Student: Which surface of the target does this antibody Fv cover?

Tutor: A mostly helical face of a RinA-family phage transcriptional regulator from Weissella paramesenteroides, with both hydrophobic and charged side chains. The structures and binding effects we discuss are computed, not measured, and may be mistaken.

Student: Here is the target: MTSKETATVAAWLRRYPELDVEIKRTEFELMVKRNETDENIGGGRMQNNNTHAFESTVIKVADDKKLNTLTHNQKTIRRMVGRESDEMQTLINELYFKRHTQETMVSLAIKFGVSRALLFRQRNAFFKRLYKRLLTEE

And the starting design: VH: EVKLVESGGGLVQPGGSLTLSCATSGFAISDAVMYWVRQTPEKRLEWVAYIYTKSNLTYYSDAVKGRFTISRDNAKNTLFLQMSRLKSEDTAVYYCARRYGFLRSYWGQGTSVTVSS VL: DVVMTQTPLSLPVSLGDQASISCRSSQSLQNVVGIAYLHWYLQKPGQSPKLLIYKASNLDSGVPDRFSGSGSGTDFTLKISRVEAEDLGVYFCSQNPVTPPVTFGGGTKLEIK

Numbering runs sequentially along each chain. The first step substitutes light-chain Lys55 to Asn. What happens?

Tutor: Computed binding goes down sharply. Lys55, in CDR-L2, forms a salt bridge with the target's Asp86, and with Asn the antibody has no reliable placement. A short, neutral amide probably cannot replace that long, positive side chain. The starting design remains the incumbent, our best so far.

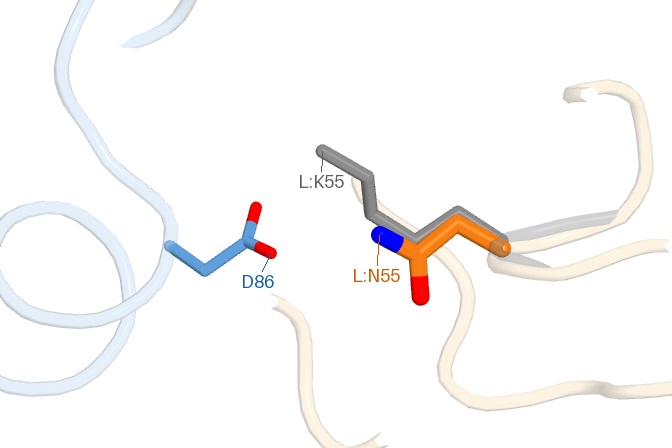
Light-chain Lys55 to Asn is overlaid on the earlier pose near target Asp86, with the old side chain gray, the new one orange and the target blue. Dashes in these pictures mark polar contacts in a single prediction; a bond that most other predictions lack is treated as absent in the text.

Student: What about heavy-chain Ser55 to Lys, with light-chain Val33 to Ser and Tyr37 to Gly?

Tutor: The predicted effect is negative. In CDR-L1, Val33 sits against the target's Tyr16, Arg78, Val81 and Phe97, while Tyr37 grazes its Gln89 and Thr90. Ser55, in CDR-H2, has no lasting contact. The variant's pose is uncertain. Polar Ser may suit that largely hydrophobic patch poorly, but the three substitutions cannot be separated.

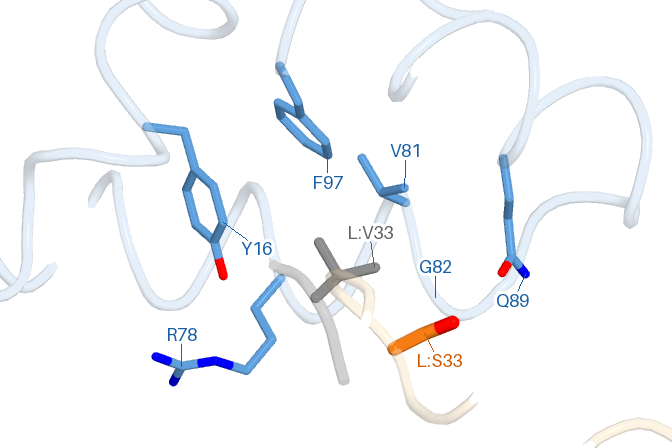
Light-chain Val33 to Ser is overlaid on the earlier pose near target Tyr16, Arg78, Val81 and Phe97.

Student: And heavy-chain Tyr52 to Phe, Tyr59 to Arg and Leu103 to Lys?

Tutor: They are strongly disfavored by the calculation. In CDR-H2, Tyr52 rests against the target's Lys111 and Tyr59 brushes it; Leu103, in CDR-H3, meets the target's Asp86. No dependable pose emerges afterward. Arg might be repelled by Lys111, though that is only a guess.

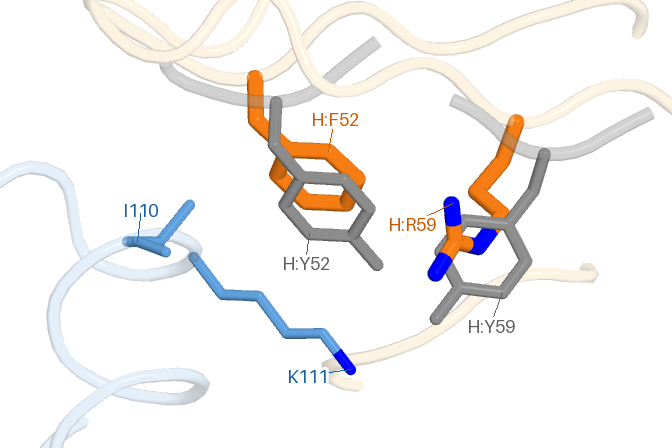
Heavy-chain Tyr52 to Phe and Tyr59 to Arg are shown with target Ile110 and Lys111.

Student: How about light-chain Val32 to Tyr and Val33 to Ile?

Tutor: This pair is predicted to improve binding and gives a new incumbent. Val32 touches the target's Tyr16 and Phe97, with a backbone hydrogen bond to Tyr16. Tyr32 instead lies against Pro17 and Phe97, and its backbone bonds to the target's Asn93. Ile33 keeps all of Val33's partners, while heavy-chain Leu57 loses target Lys111. An aromatic ring plausibly suits these ring-shaped neighbors, but neither substitution is tested alone here.

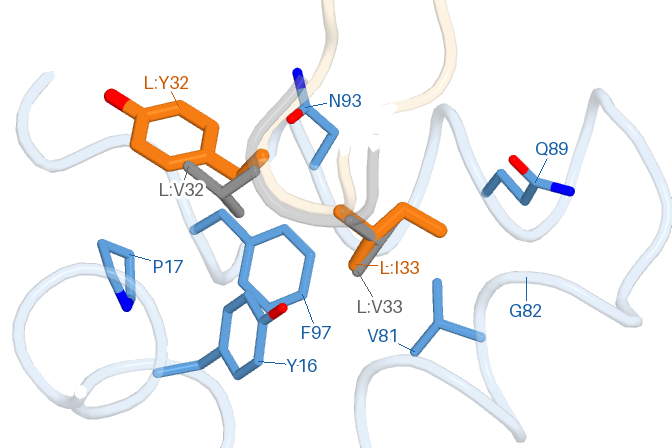
Light-chain Val32 to Tyr and Val33 to Ile are shown with target Tyr16, Pro17, Val81, Asn93 and Phe97.

Student: From there, what about light-chain Tyr32 to Asp and Ile33 to Ser?

Tutor: Computed binding falls a long way. Neither new residue holds a contact, and the antibody sits differently. Two small polar side chains, one charged, presumably cannot cover the patch around the target's Tyr16 and Phe97. Tyr32 and Ile33 stay.

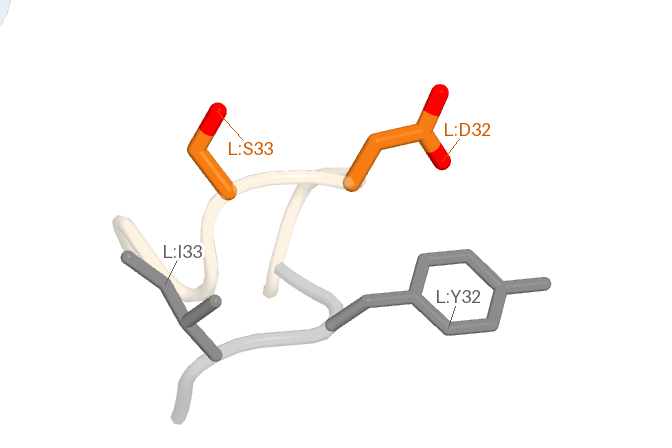
Light-chain Tyr32 to Asp and Ile33 to Ser are shown with the old binder overlaid on the new pose and no target residue near enough to draw.

Student: What does light-chain Lys55 to Gly do?

Tutor: Its predicted effect is strongly negative. The salt bridge to target Asp86 disappears, and Gly offers nothing in exchange. Heavy-chain Arg99 also loses its hydrogen bond to the backbone of target Lys111, and light-chain Val98 leaves target Phe112. Light-chain Asn31 and Tyr32 gain contacts with target Asn93 and Tyr16, respectively, apparently too little to compensate.

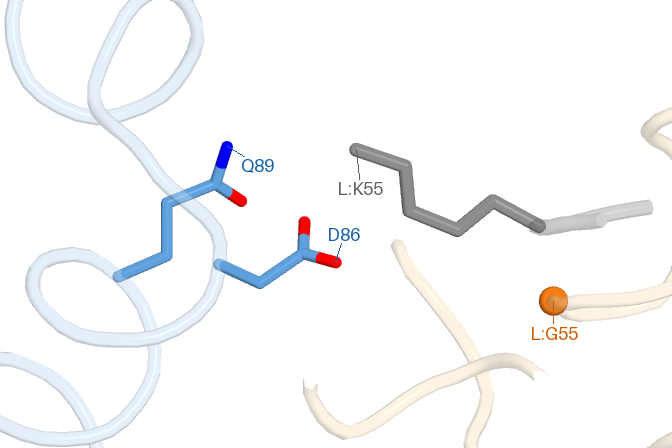
Light-chain Lys55 to Gly is shown with target Asp86 and Gln89.

Student: And heavy-chain Arg99 to Ile?

Tutor: It is predicted to impair binding severely. Arg99 reaches from CDR-H3 to hydrogen-bond with the backbone of target Lys111. Ile is shorter and has no side-chain donor, which may explain why the variant finds no convincing pose.

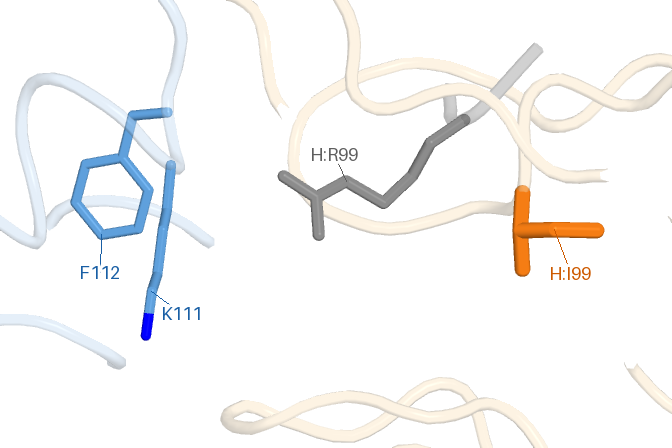
Heavy-chain Arg99 to Ile is overlaid on the earlier pose near target Lys111 and Phe112.

Student: What about heavy-chain Ser55 to Arg with light-chain Lys55 to Tyr?

Tutor: The calculation heavily disfavors them, and the placement is unreliable. Ser55 has no stable contact to lose, whereas Lys55 gives up its salt bridge to target Asp86. Arg could contribute, but the result fits the Asn and Gly variants: whatever the replacement's size, the positive charge seems to be missed.

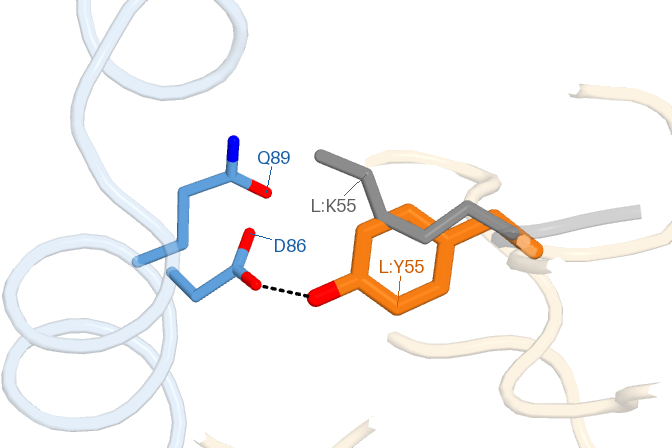
Light-chain Lys55 to Tyr is shown with target Asp86 and Gln89.

Student: How do heavy-chain Arg99 to Gly and Phe102 to Pro fare with light-chain Tyr37 to Phe?

Tutor: Computed binding goes down steeply. Arg99's bond to target Lys111 vanishes, as does Phe102's packing against target Asp86, Glu87, Thr90 and Phe112. Tyr37, which in the incumbent hydrogen-bonds to target Asp86 and Gln89, becomes a ring that only rests against Asp86. Other contacts rearrange too. Removing two large CDR-H3 side chains is a likely cause, though nothing is isolated.

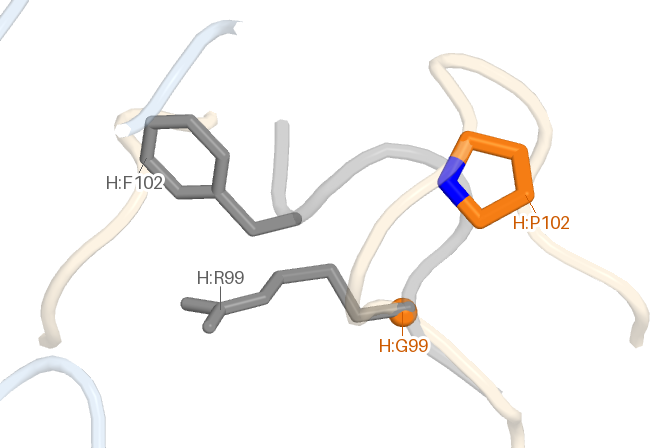
Heavy-chain Arg99 to Gly and Phe102 to Pro are shown with the old binder overlaid on the new pose and no target residue near enough to draw.

Student: And light-chain Ile35 to Thr?

Tutor: The predicted effect is positive, so this becomes the incumbent. Ile35, in CDR-L1, only skims the target's Gly82 and Gln89, whereas Thr35 hydrogen-bonds to Gln89. Thr keeps the branched shape and adds a hydroxyl, which seems a better match for that amide.

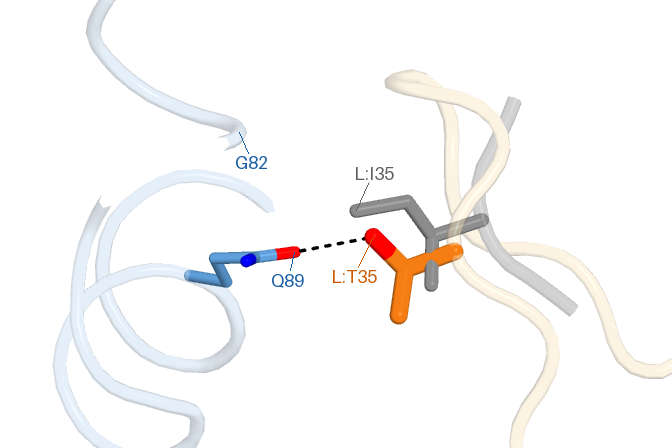
Light-chain Ile35 to Thr is shown with target Gly82 and Gln89.

Student: What happens with light-chain Tyr37 to Arg?

Tutor: Computed binding drops greatly. Tyr37 both packs against and hydrogen-bonds to target Asp86, but Arg makes no lasting contact despite its complementary charge. Light-chain Asn31 and Tyr32 also lose their bonds to target Gln89 and Asn93, respectively, though Tyr32 gains contact with Tyr16. The ring's shape may matter more here than charge.

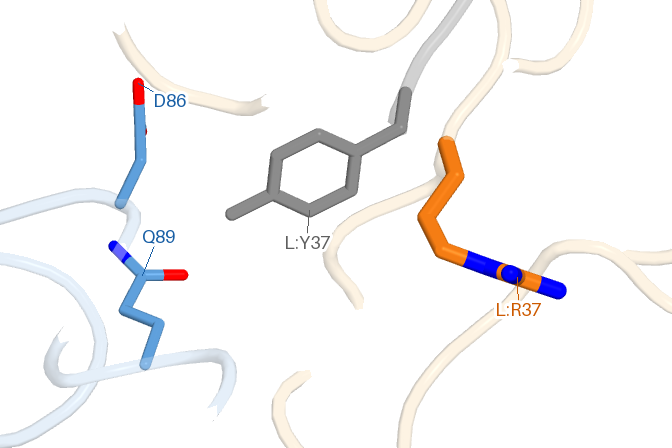
Light-chain Tyr37 to Arg is shown with target Asp86 and Gln89.

Student: What about heavy-chain Tyr52 to Thr and Gly101 to Gln, with light-chain Tyr37 to Ser?

Tutor: They are predicted to impair binding greatly. Tyr52's ring against target Lys111 and Tyr37's against Asp86 both go, while Gly101, which just brushes target Glu87, acquires a side chain. No trustworthy pose remains, so lost packing and new crowding are both possible causes.

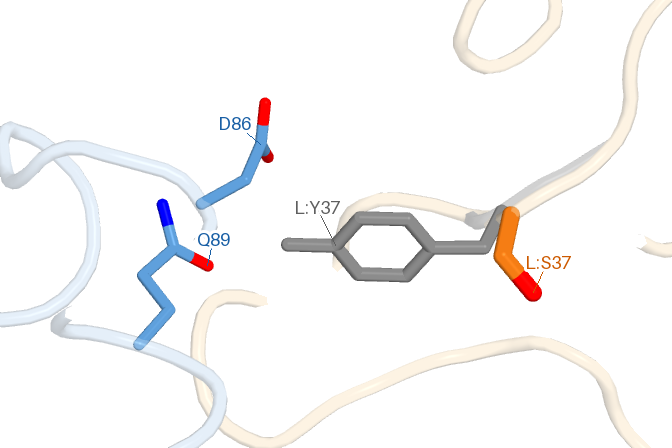
Light-chain Tyr37 to Ser is overlaid on the earlier pose near target Asp86 and Gln89.

Student: And heavy-chain Tyr52 to Phe, with light-chain Ile33 to Val and Tyr37 to Phe?

Tutor: Computed binding goes up, and all three enter the incumbent. Phe52 still lies against target Lys111, and Phe37 against Asp86, without the hydrogen bond. Val33 keeps Ile's partners and adds target Gly82, while light-chain Tyr32 gains a backbone bond to target Tyr16. The credit cannot be divided, but both hydroxyls look dispensable. Each Phe appears earlier in a disfavored combination, which suggests its companions were the trouble.

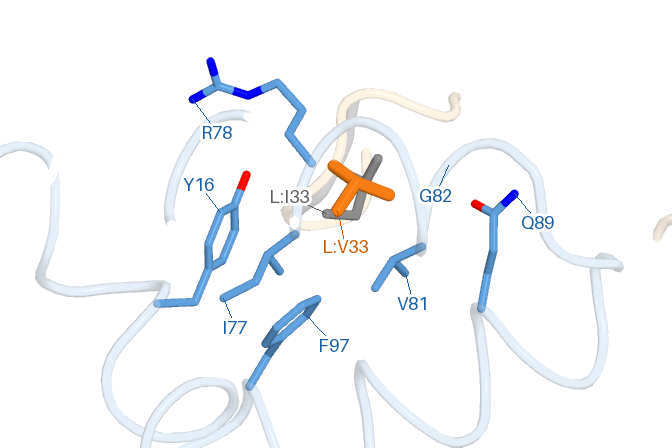
Light-chain Ile33 to Val is shown with target Tyr16, Arg78, Val81, Gly82 and Phe97.

Student: What does light-chain Tyr32 to Asn do?

Tutor: It is strongly disfavored by the calculation. Asn still hydrogen-bonds to target Tyr16 and Asn93 and touches Phe97, but the packing against Tyr16 and Pro17 is lost. Light-chain Thr35 gains some packing with target Gln89. Hydrogen bonds apparently cannot replace the ring's broad surface, so Tyr32 stays.

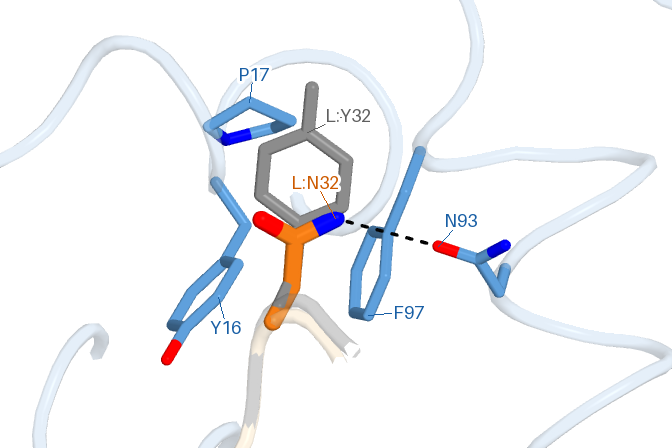
Light-chain Tyr32 to Asn is shown with target Tyr16, Pro17, Asn93 and Phe97.

Student: Which design is best overall?

Tutor: The one with heavy-chain Tyr52 to Phe and light-chain Val32 to Tyr, Ile35 to Thr and Tyr37 to Phe. Its predicted binding is far better than the start's, and its interface is confidently modelled.

Its sequence is: VH: EVKLVESGGGLVQPGGSLTLSCATSGFAISDAVMYWVRQTPEKRLEWVAYIFTKSNLTYYSDAVKGRFTISRDNAKNTLFLQMSRLKSEDTAVYYCARRYGFLRSYWGQGTSVTVSS VL: DVVMTQTPLSLPVSLGDQASISCRSSQSLQNYVGTAFLHWYLQKPGQSPKLLIYKASNLDSGVPDRFSGSGSGTDFTLKISRVEAEDLGVYFCSQNPVTPPVTFGGGTKLEIK

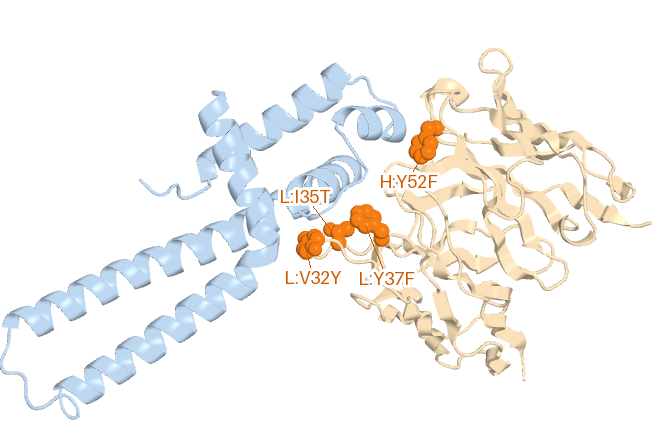
The final complex is shown with the target pale blue, the binder pale orange and side chains that differ from the start as orange spheres.

Student: So what does this target want from a binder?

Tutor: The predictions favor hydrophobic cover for the target's Tyr16, Pro17, Val81 and Phe97, from an aromatic ring at light-chain 32 and Val or Ile at 33. Near target Gln89, they favor Thr at light-chain 35. Around target Asp86, they favor light-chain Lys55 for the salt bridge and a ring at light-chain 37, with heavy-chain Phe102 alongside. At target Lys111, they favor heavy-chain Arg99 bonding to the backbone and, less certainly, a ring at heavy-chain 52.

They disfavor small polar residues at light-chain 32 and probably 33, removing the charge at light-chain 55 or heavy-chain 99, and trading the ring at light-chain 37 for Arg, even beside an acidic residue.